Q: The target is a type II toxin-antitoxin system PemK/MazF family toxin from the Rhizobium/Agrobacterium group: MGKAVKFRRGDMGTAAFQGDLGKPRPAVILHADEFIDYHTTLLMCPLTTFLADSPIFRPTIHPSADNGLSVTSQIMVDKMTHLKKTALRQVIGHLNDDEMQLLEAAVITMIGLRRSVLPVTRIQ

The starting minibinder is: GEELSEEQKEKLKKQEKKNKSAVKKNADALLEAVGAQMQRELEDFKAQGGKTEEEIAQLDAQLQAELEQFRAFLKRFVRKQKKAIKKYFKKLQ

The predicted pose of the binder on its target:
């Protein structure tokens, strides 16, 4: 735990969130890789083990050796926030491509970007 | 120990079912939300005025194709997650 940690988009870390979360939780980095080194804070989504029935924007992820979770958890896209890099304690895993695709679909849907005119997403 | 009581086995079965249900329910809710946004996009397109029936049908077909691709992804994801959940709970028993 004393090592410097190199972060990537899709990494599962542990962090303490102020307010309604209160205690250290897993959190997944959503920040674009290209900007991680240039920013002192990272965009991320906390996770919860309380499996709510109805939330549209809470992808449910089962534990794997790769993602580092110990129990089935929900990614709280609706509580996306930012934290200083120094508040991230360790990287415990990484989302696989399918898990990341689900997360990205939920994010794009919540923020209304399902269809974008940006050059990266409109290639025809 | 190595052997679980009948009560402990039943609690694990309930939790397995709950976890599988949560994966399915959240996928279904997301699919519904995406579909609703696509329907709103189509209605907004119609409301602009000056759109031909062919243009409206073309957008509708594009949105339906995208929705079906997403539905197929969600179906595969849910299936894989349920399989992983089953395997996990089998190890605990």

All structures and binding outcomes here are predictions, not measurements.

What comes of changing the binder's A to V at position 29, E to Q at 41, K to H at 80 and I to L at 85?

A: In the parent, A29 and I85 touch target I56 and H62, while E41 and K80 form salt bridges with target R114 and D98. Predicted affinity decreases sharply, with no reliable binding pose. Losing the salt bridges may matter most, though no mutation is isolated.

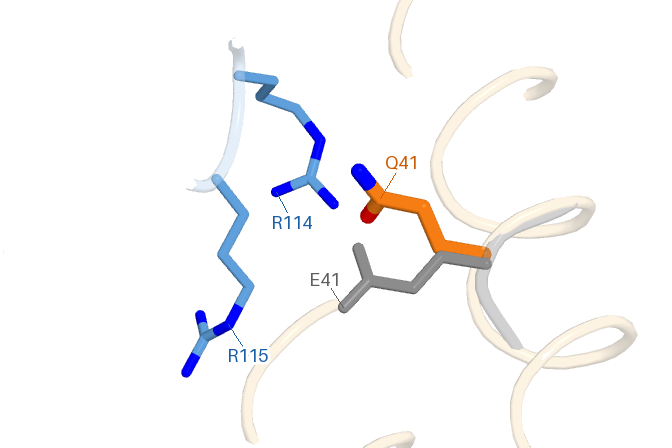
E to Q at position 41, with the old side chain gray, the new one orange, and target R114 and R115 blue. Dashes in these pictures mark polar contacts in a single prediction; the text follows the consensus of the predictions, so the two can differ.

Q: What about N to L at position 26?

A: N26, in the first helix, hydrogen-bonds to target T60. This design is a far poorer predicted binder and cannot be placed confidently, plausibly because leucine's side chain cannot make that bond.

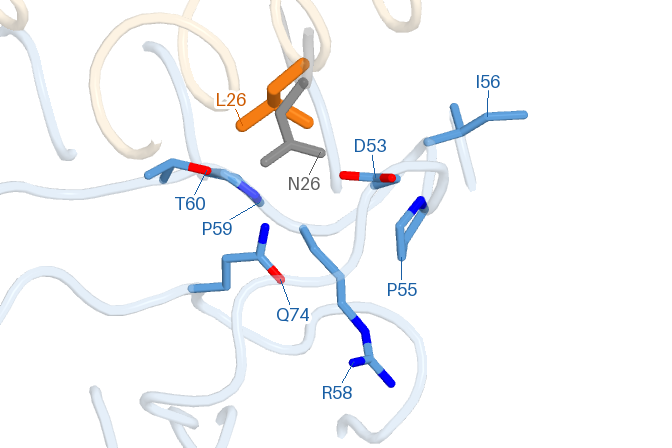
N to L at position 26, near target P55, R58 and T60.

Q: And A to I at position 84?

A: A84, in the second helix, grazes target H62. The mutation is predicted to diminish binding. The pose becomes uncertain; perhaps a branched side chain fits badly here.

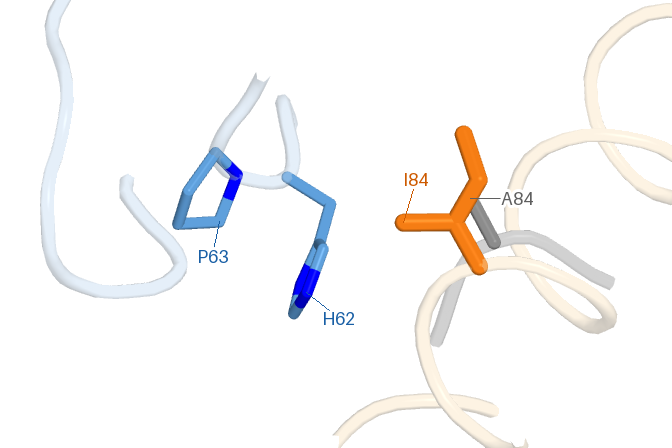
A to I at position 84, near target H62 and P63.

Q: How about Q to Y at position 37, M to Q at 38, F to K at 77 and Y to Q at 88?

A: Q37, M38 and Y88 touch target T109, R114 and H62, respectively, and F77 lies against target D98, E99 and L102. Predicted affinity decreases greatly, leaving no dependable pose. Lost hydrophobic packing may contribute.

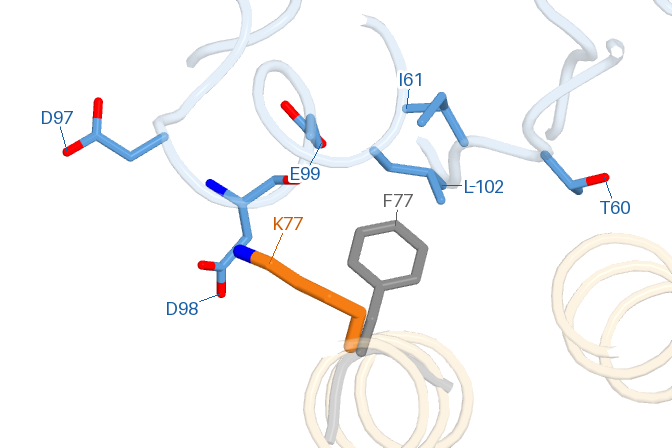
F to K at position 77, near target D98, E99 and L102.

Q: What does A to P at position 84 do?

A: It replaces the alanine that brushes target H62, giving a poorer predicted binder. No clear pose emerges, possibly because proline disrupts the helix's backbone hydrogen bonds.

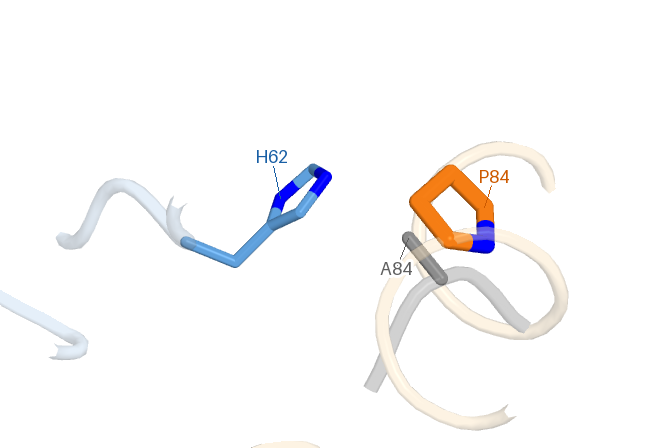
A to P at position 84, beside target H62.

Q: And A to K at position 84?

A: Starting from the same faint contact, predicted affinity increases, and this design becomes the parent. K84 rests against target H62. Its long, flexible chain probably reaches the ring without isoleucine's branching or proline's strain.

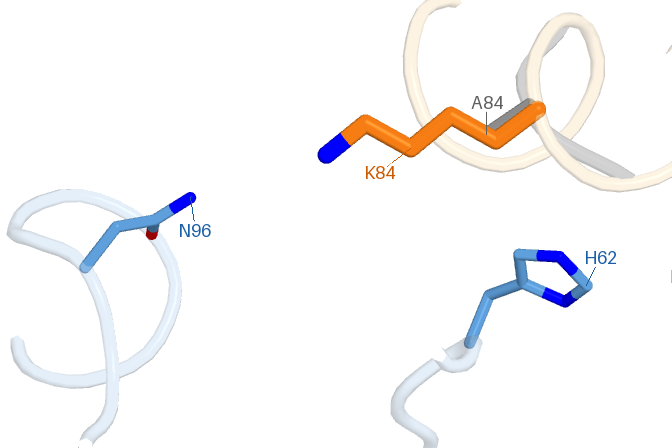
A to K at position 84, near target H62 and N96.

Q: What follows from R to K at position 71 and Y to Q at 88?

A: R71 has no lasting target contact, while Y88 leans on target H62. The pair is predicted to diminish binding, and placement is uncertain. Losing the ring at 88 is one possible cause.

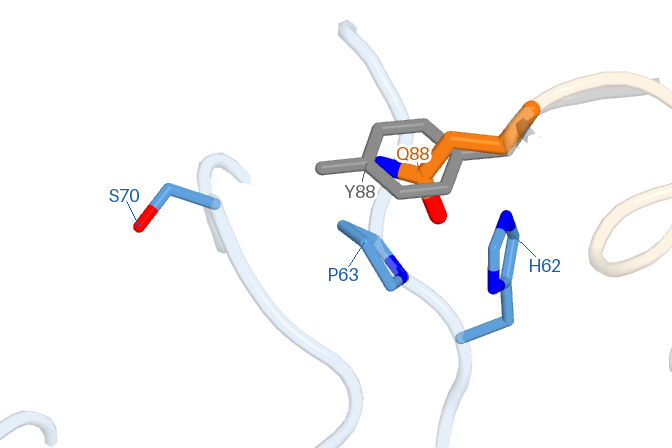
Y to Q at position 88, near target H62, P63 and S70.

Q: How does Q to E at position 37 fare?

A: Q37 touches target T109 and hydrogen-bonds to its backbone. The design is a better predicted binder and is carried forward. E37 forms salt bridges with target R114 and R115, so its negative charge likely suits this basic patch.

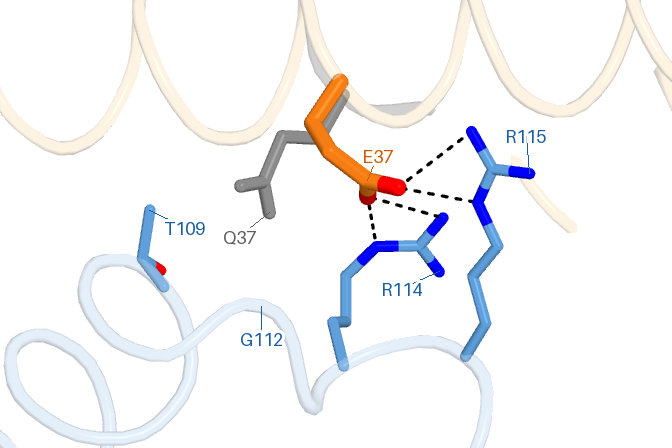
Q to E at position 37, near target T109, R114 and R115.

Q: What about Y to H at position 88?

A: Y88 sits against target H62. Predicted affinity is about the same, so the parent stays. Histidine keeps that contact, suggesting either ring serves, although binder N26 loses a hydrogen bond to the backbone of target T60.

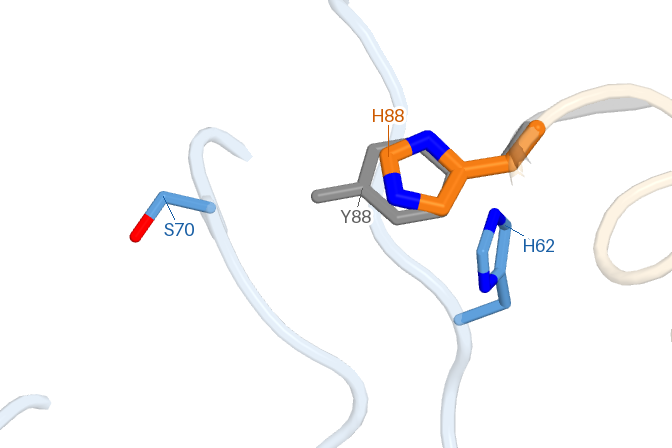
Y to H at position 88, near target H62 and S70.

Q: And A to N at position 27?

A: A27 makes no consistent target contact. Predicted affinity decreases. N27 reaches target L102, but neighboring N26, while gaining a hydrogen bond to target T60, loses its bonds to the target backbone at P55 and T60 and its contact with P59. Those losses probably outweigh the gains.

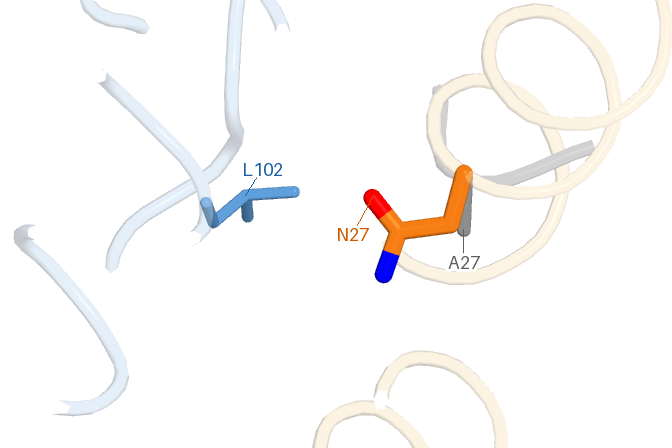
A to N at position 27, beside target L102.

Q: What happens with A to T at position 22, E to D at 37, F to T at 73 and K to Q at 84?

A: A22 touches target L51, E37 pairs with the two arginines, F73 covers target D98, Q101 and L102, and K84 meets target H62. The result is a much poorer predicted binder with no reliable pose. Lost aromatic packing and a shorter acid could both contribute.

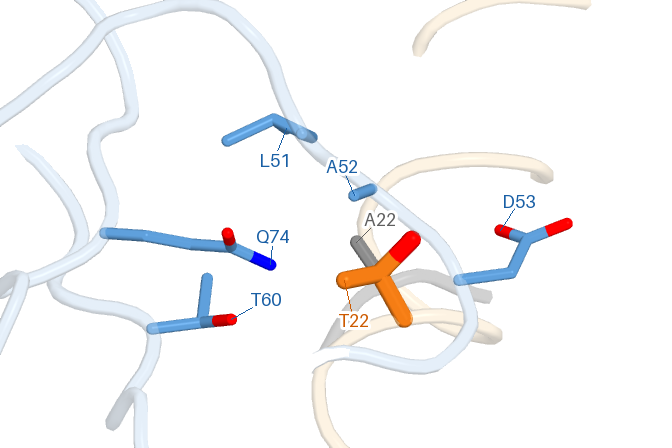
A to T at position 22, near target L51, D53 and T60.

Q: And A to K at position 22, L to R at 30, L to I at 74 and Q to H at 81?

A: A22 meets target L51, and L30 lies against target A105, A106 and T109. L74 grazes target L102, and Q81 hydrogen-bonds to the target backbone at H62. These mutations are predicted to diminish binding severely. The pose is unresolved, but arginine's charge probably suits L30's largely nonpolar site poorly.

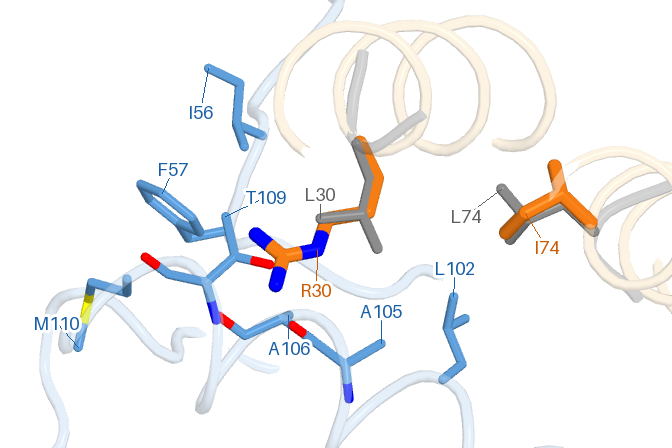
L to R at position 30 and L to I at 74, near target L102, A105 and A106.

Q: What about N to S at position 26 with A to N at 27?

A: N26 touches target P59 and bonds to the target backbone at P55, R58 and T60; A27 has no stable contact. The pair is predicted to boost binding, and both are kept. S26 hydrogen-bonds to target T60, as does the backbone of binder A22, while N27 grazes target L102. Binder L30 and V34 gain contacts with target F57 and T109. Since N27 alone was unfavorable, the smaller serine may let the helix settle differently.

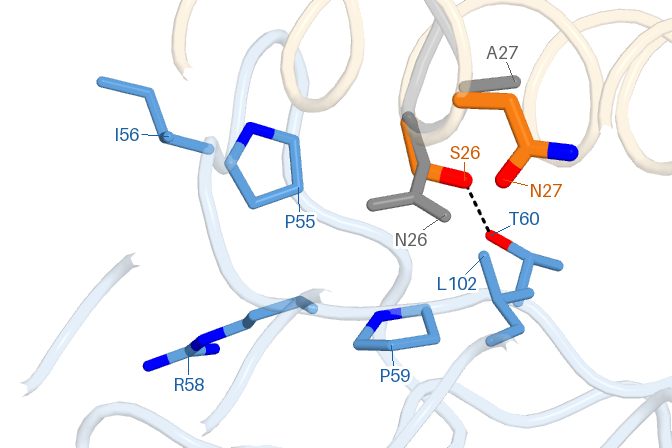
N to S at position 26 and A to N at 27, near target T60 and L102.

Q: How do K to I at position 25 and E to D at 37 fare?

A: K25 brushes target D53, and E37 pairs with target R114 and R115. Predicted affinity decreases steeply, with no trustworthy pose. Aspartate may be too short for those bridges, though losing the lysine near D53 could also matter.

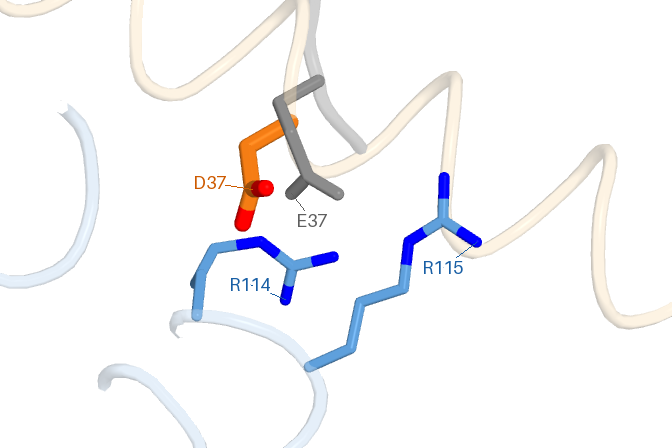
E to D at position 37, near target R114 and R115.

Q: What does Y to H at position 88 do in this parent?

A: Y88 still rests on target H62. Predicted binding is essentially unchanged, and the mutation is not kept. The smaller ring again seems to stand in for tyrosine against H62, and binder K25 gains a salt bridge with target D53.

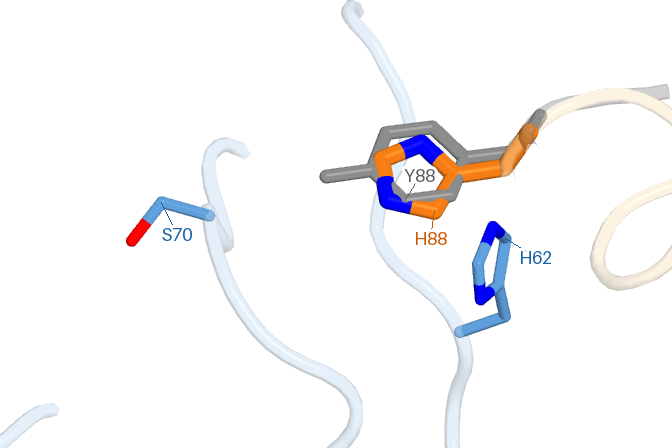
Y to H at position 88, beside target H62 and S70.

Q: And N to Y at position 19, E to A at 32, A to L at 36 and Y to H at 88?

A: N19 touches and hydrogen-bonds to target T72, Y88 meets target H62, and E32 and A36 lack steady contacts. Predicted affinity increases, making this the parent. Y19 lies against target L51 and T72, H88 keeps its contact, and binder S26 gains a bond to the target backbone at T60. A32 and L36 remain unengaged. Tyrosine's broader packing may help, but its effect is not isolated.

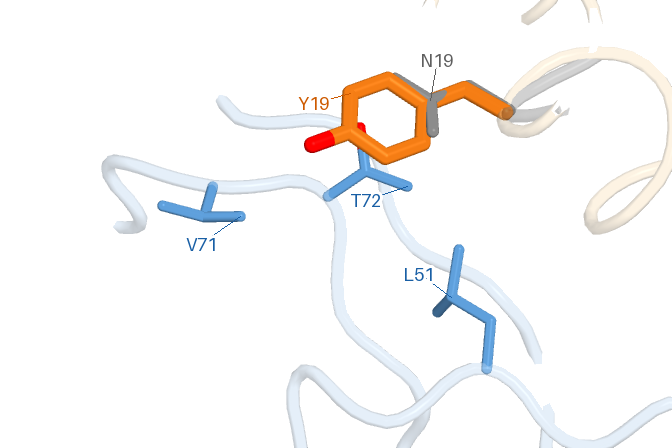
N to Y at position 19, near target L51, V71 and T72.

Q: What comes of L to F at position 63 and F to E at 73?

A: L63 skims target R114, while F73 covers target D98, Q101 and L102. This is a far poorer predicted binder, lacking a clear pose. Glutamate likely sacrifices packing and repels D98.

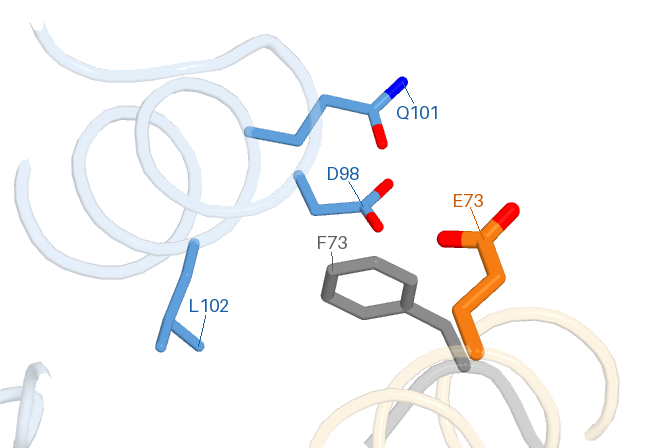
F to E at position 73, near target D98, Q101 and L102.

Q: How about A to Y at position 22 and E to Q at 37?

A: A22 touches target L51 and bonds through its backbone to target T60; E37 bridges to the arginines. The pair is predicted to diminish binding. Y22 adds contacts with target A52 and D53, but Q37 returns to target T109, and binder S26 loses its bond to T60's backbone. The lost salt bridges probably dominate, even though binder R40 no longer sits near the like-charged target R115.

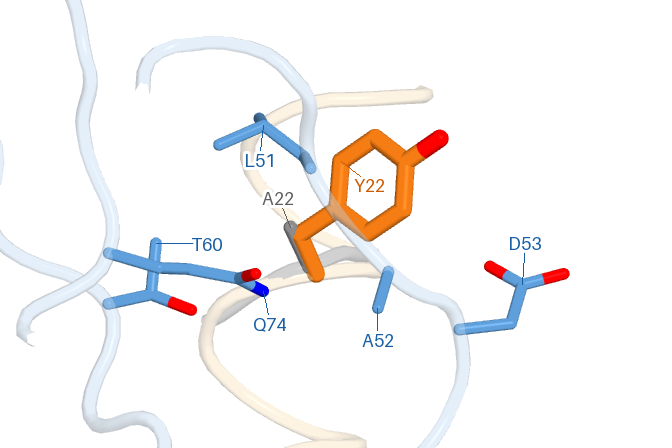
A to Y at position 22, near target L51, A52 and D53.

Q: And L to F at position 30 with L to A at 63?

A: L30 nestles against target F57, A105 and A106, and L63 grazes target R114. Predicted affinity decreases greatly, and the binder cannot be placed reliably. Phenylalanine may be too bulky here, though no contacts confirm that.

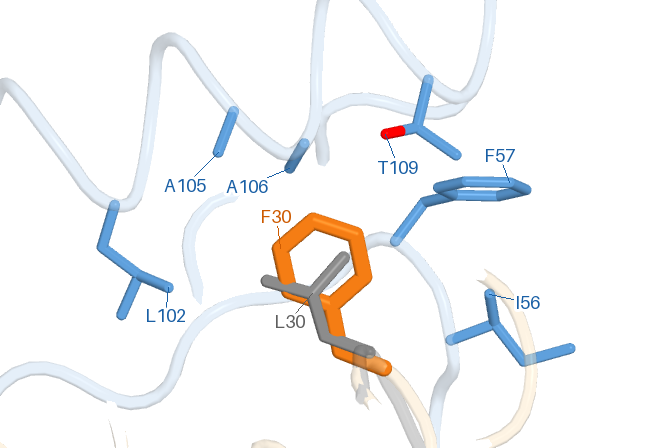
L to F at position 30, near target F57, A105 and A106.

Q: Which design is best overall?

A: The one carrying Y19, S26, N27, A32, L36, E37, K84 and H88. It is a far better predicted binder than the start, with a confidently modelled interface: GEELSEEQKEKLKKQEKKYKSAVKKSNDALLAAVGLEMQRELEDFKAQGGKTEEEIAQLDAQLQAELEQFRAFLKRFVRKQKKKIKKHFKKLQ

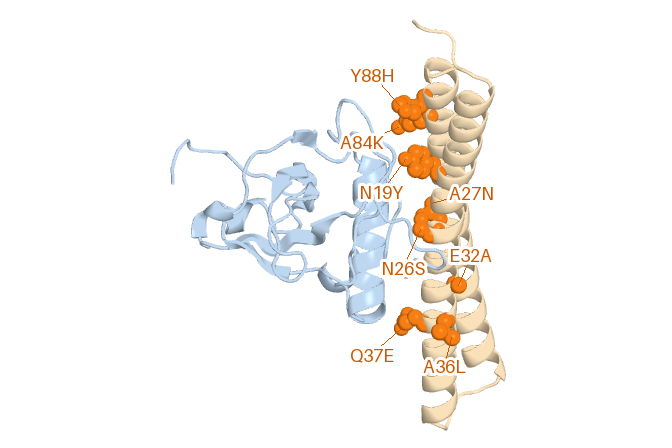
The final complex, with the target pale blue, the binder pale orange and the mutated side chains as orange spheres.

Q: What does this target want from a binder?

A: The predictions favor acidic binder residues at 37, 41, 44 and 66 facing target R114 and R115, specifically glutamate at 37, and a lysine at 80 facing target D98. They favor hydrophobic packing from binder L30, F70, F73 and F77 along the target helix bearing L102 and A105. Against the target's loops, they favor a small hydrogen-bonding residue at 26 for T60 (serine, together with N27), tyrosine or histidine at 88 for H62, lysine at 84, and possibly tyrosine at 19 for L51.

They disfavor leucine at 26, isoleucine or proline at 84, and N27 while N26 remains. Less certainly, since these came in combinations, they argue against aspartate at 37, arginine or phenylalanine at 30, and polar or charged replacements for F73 and F77.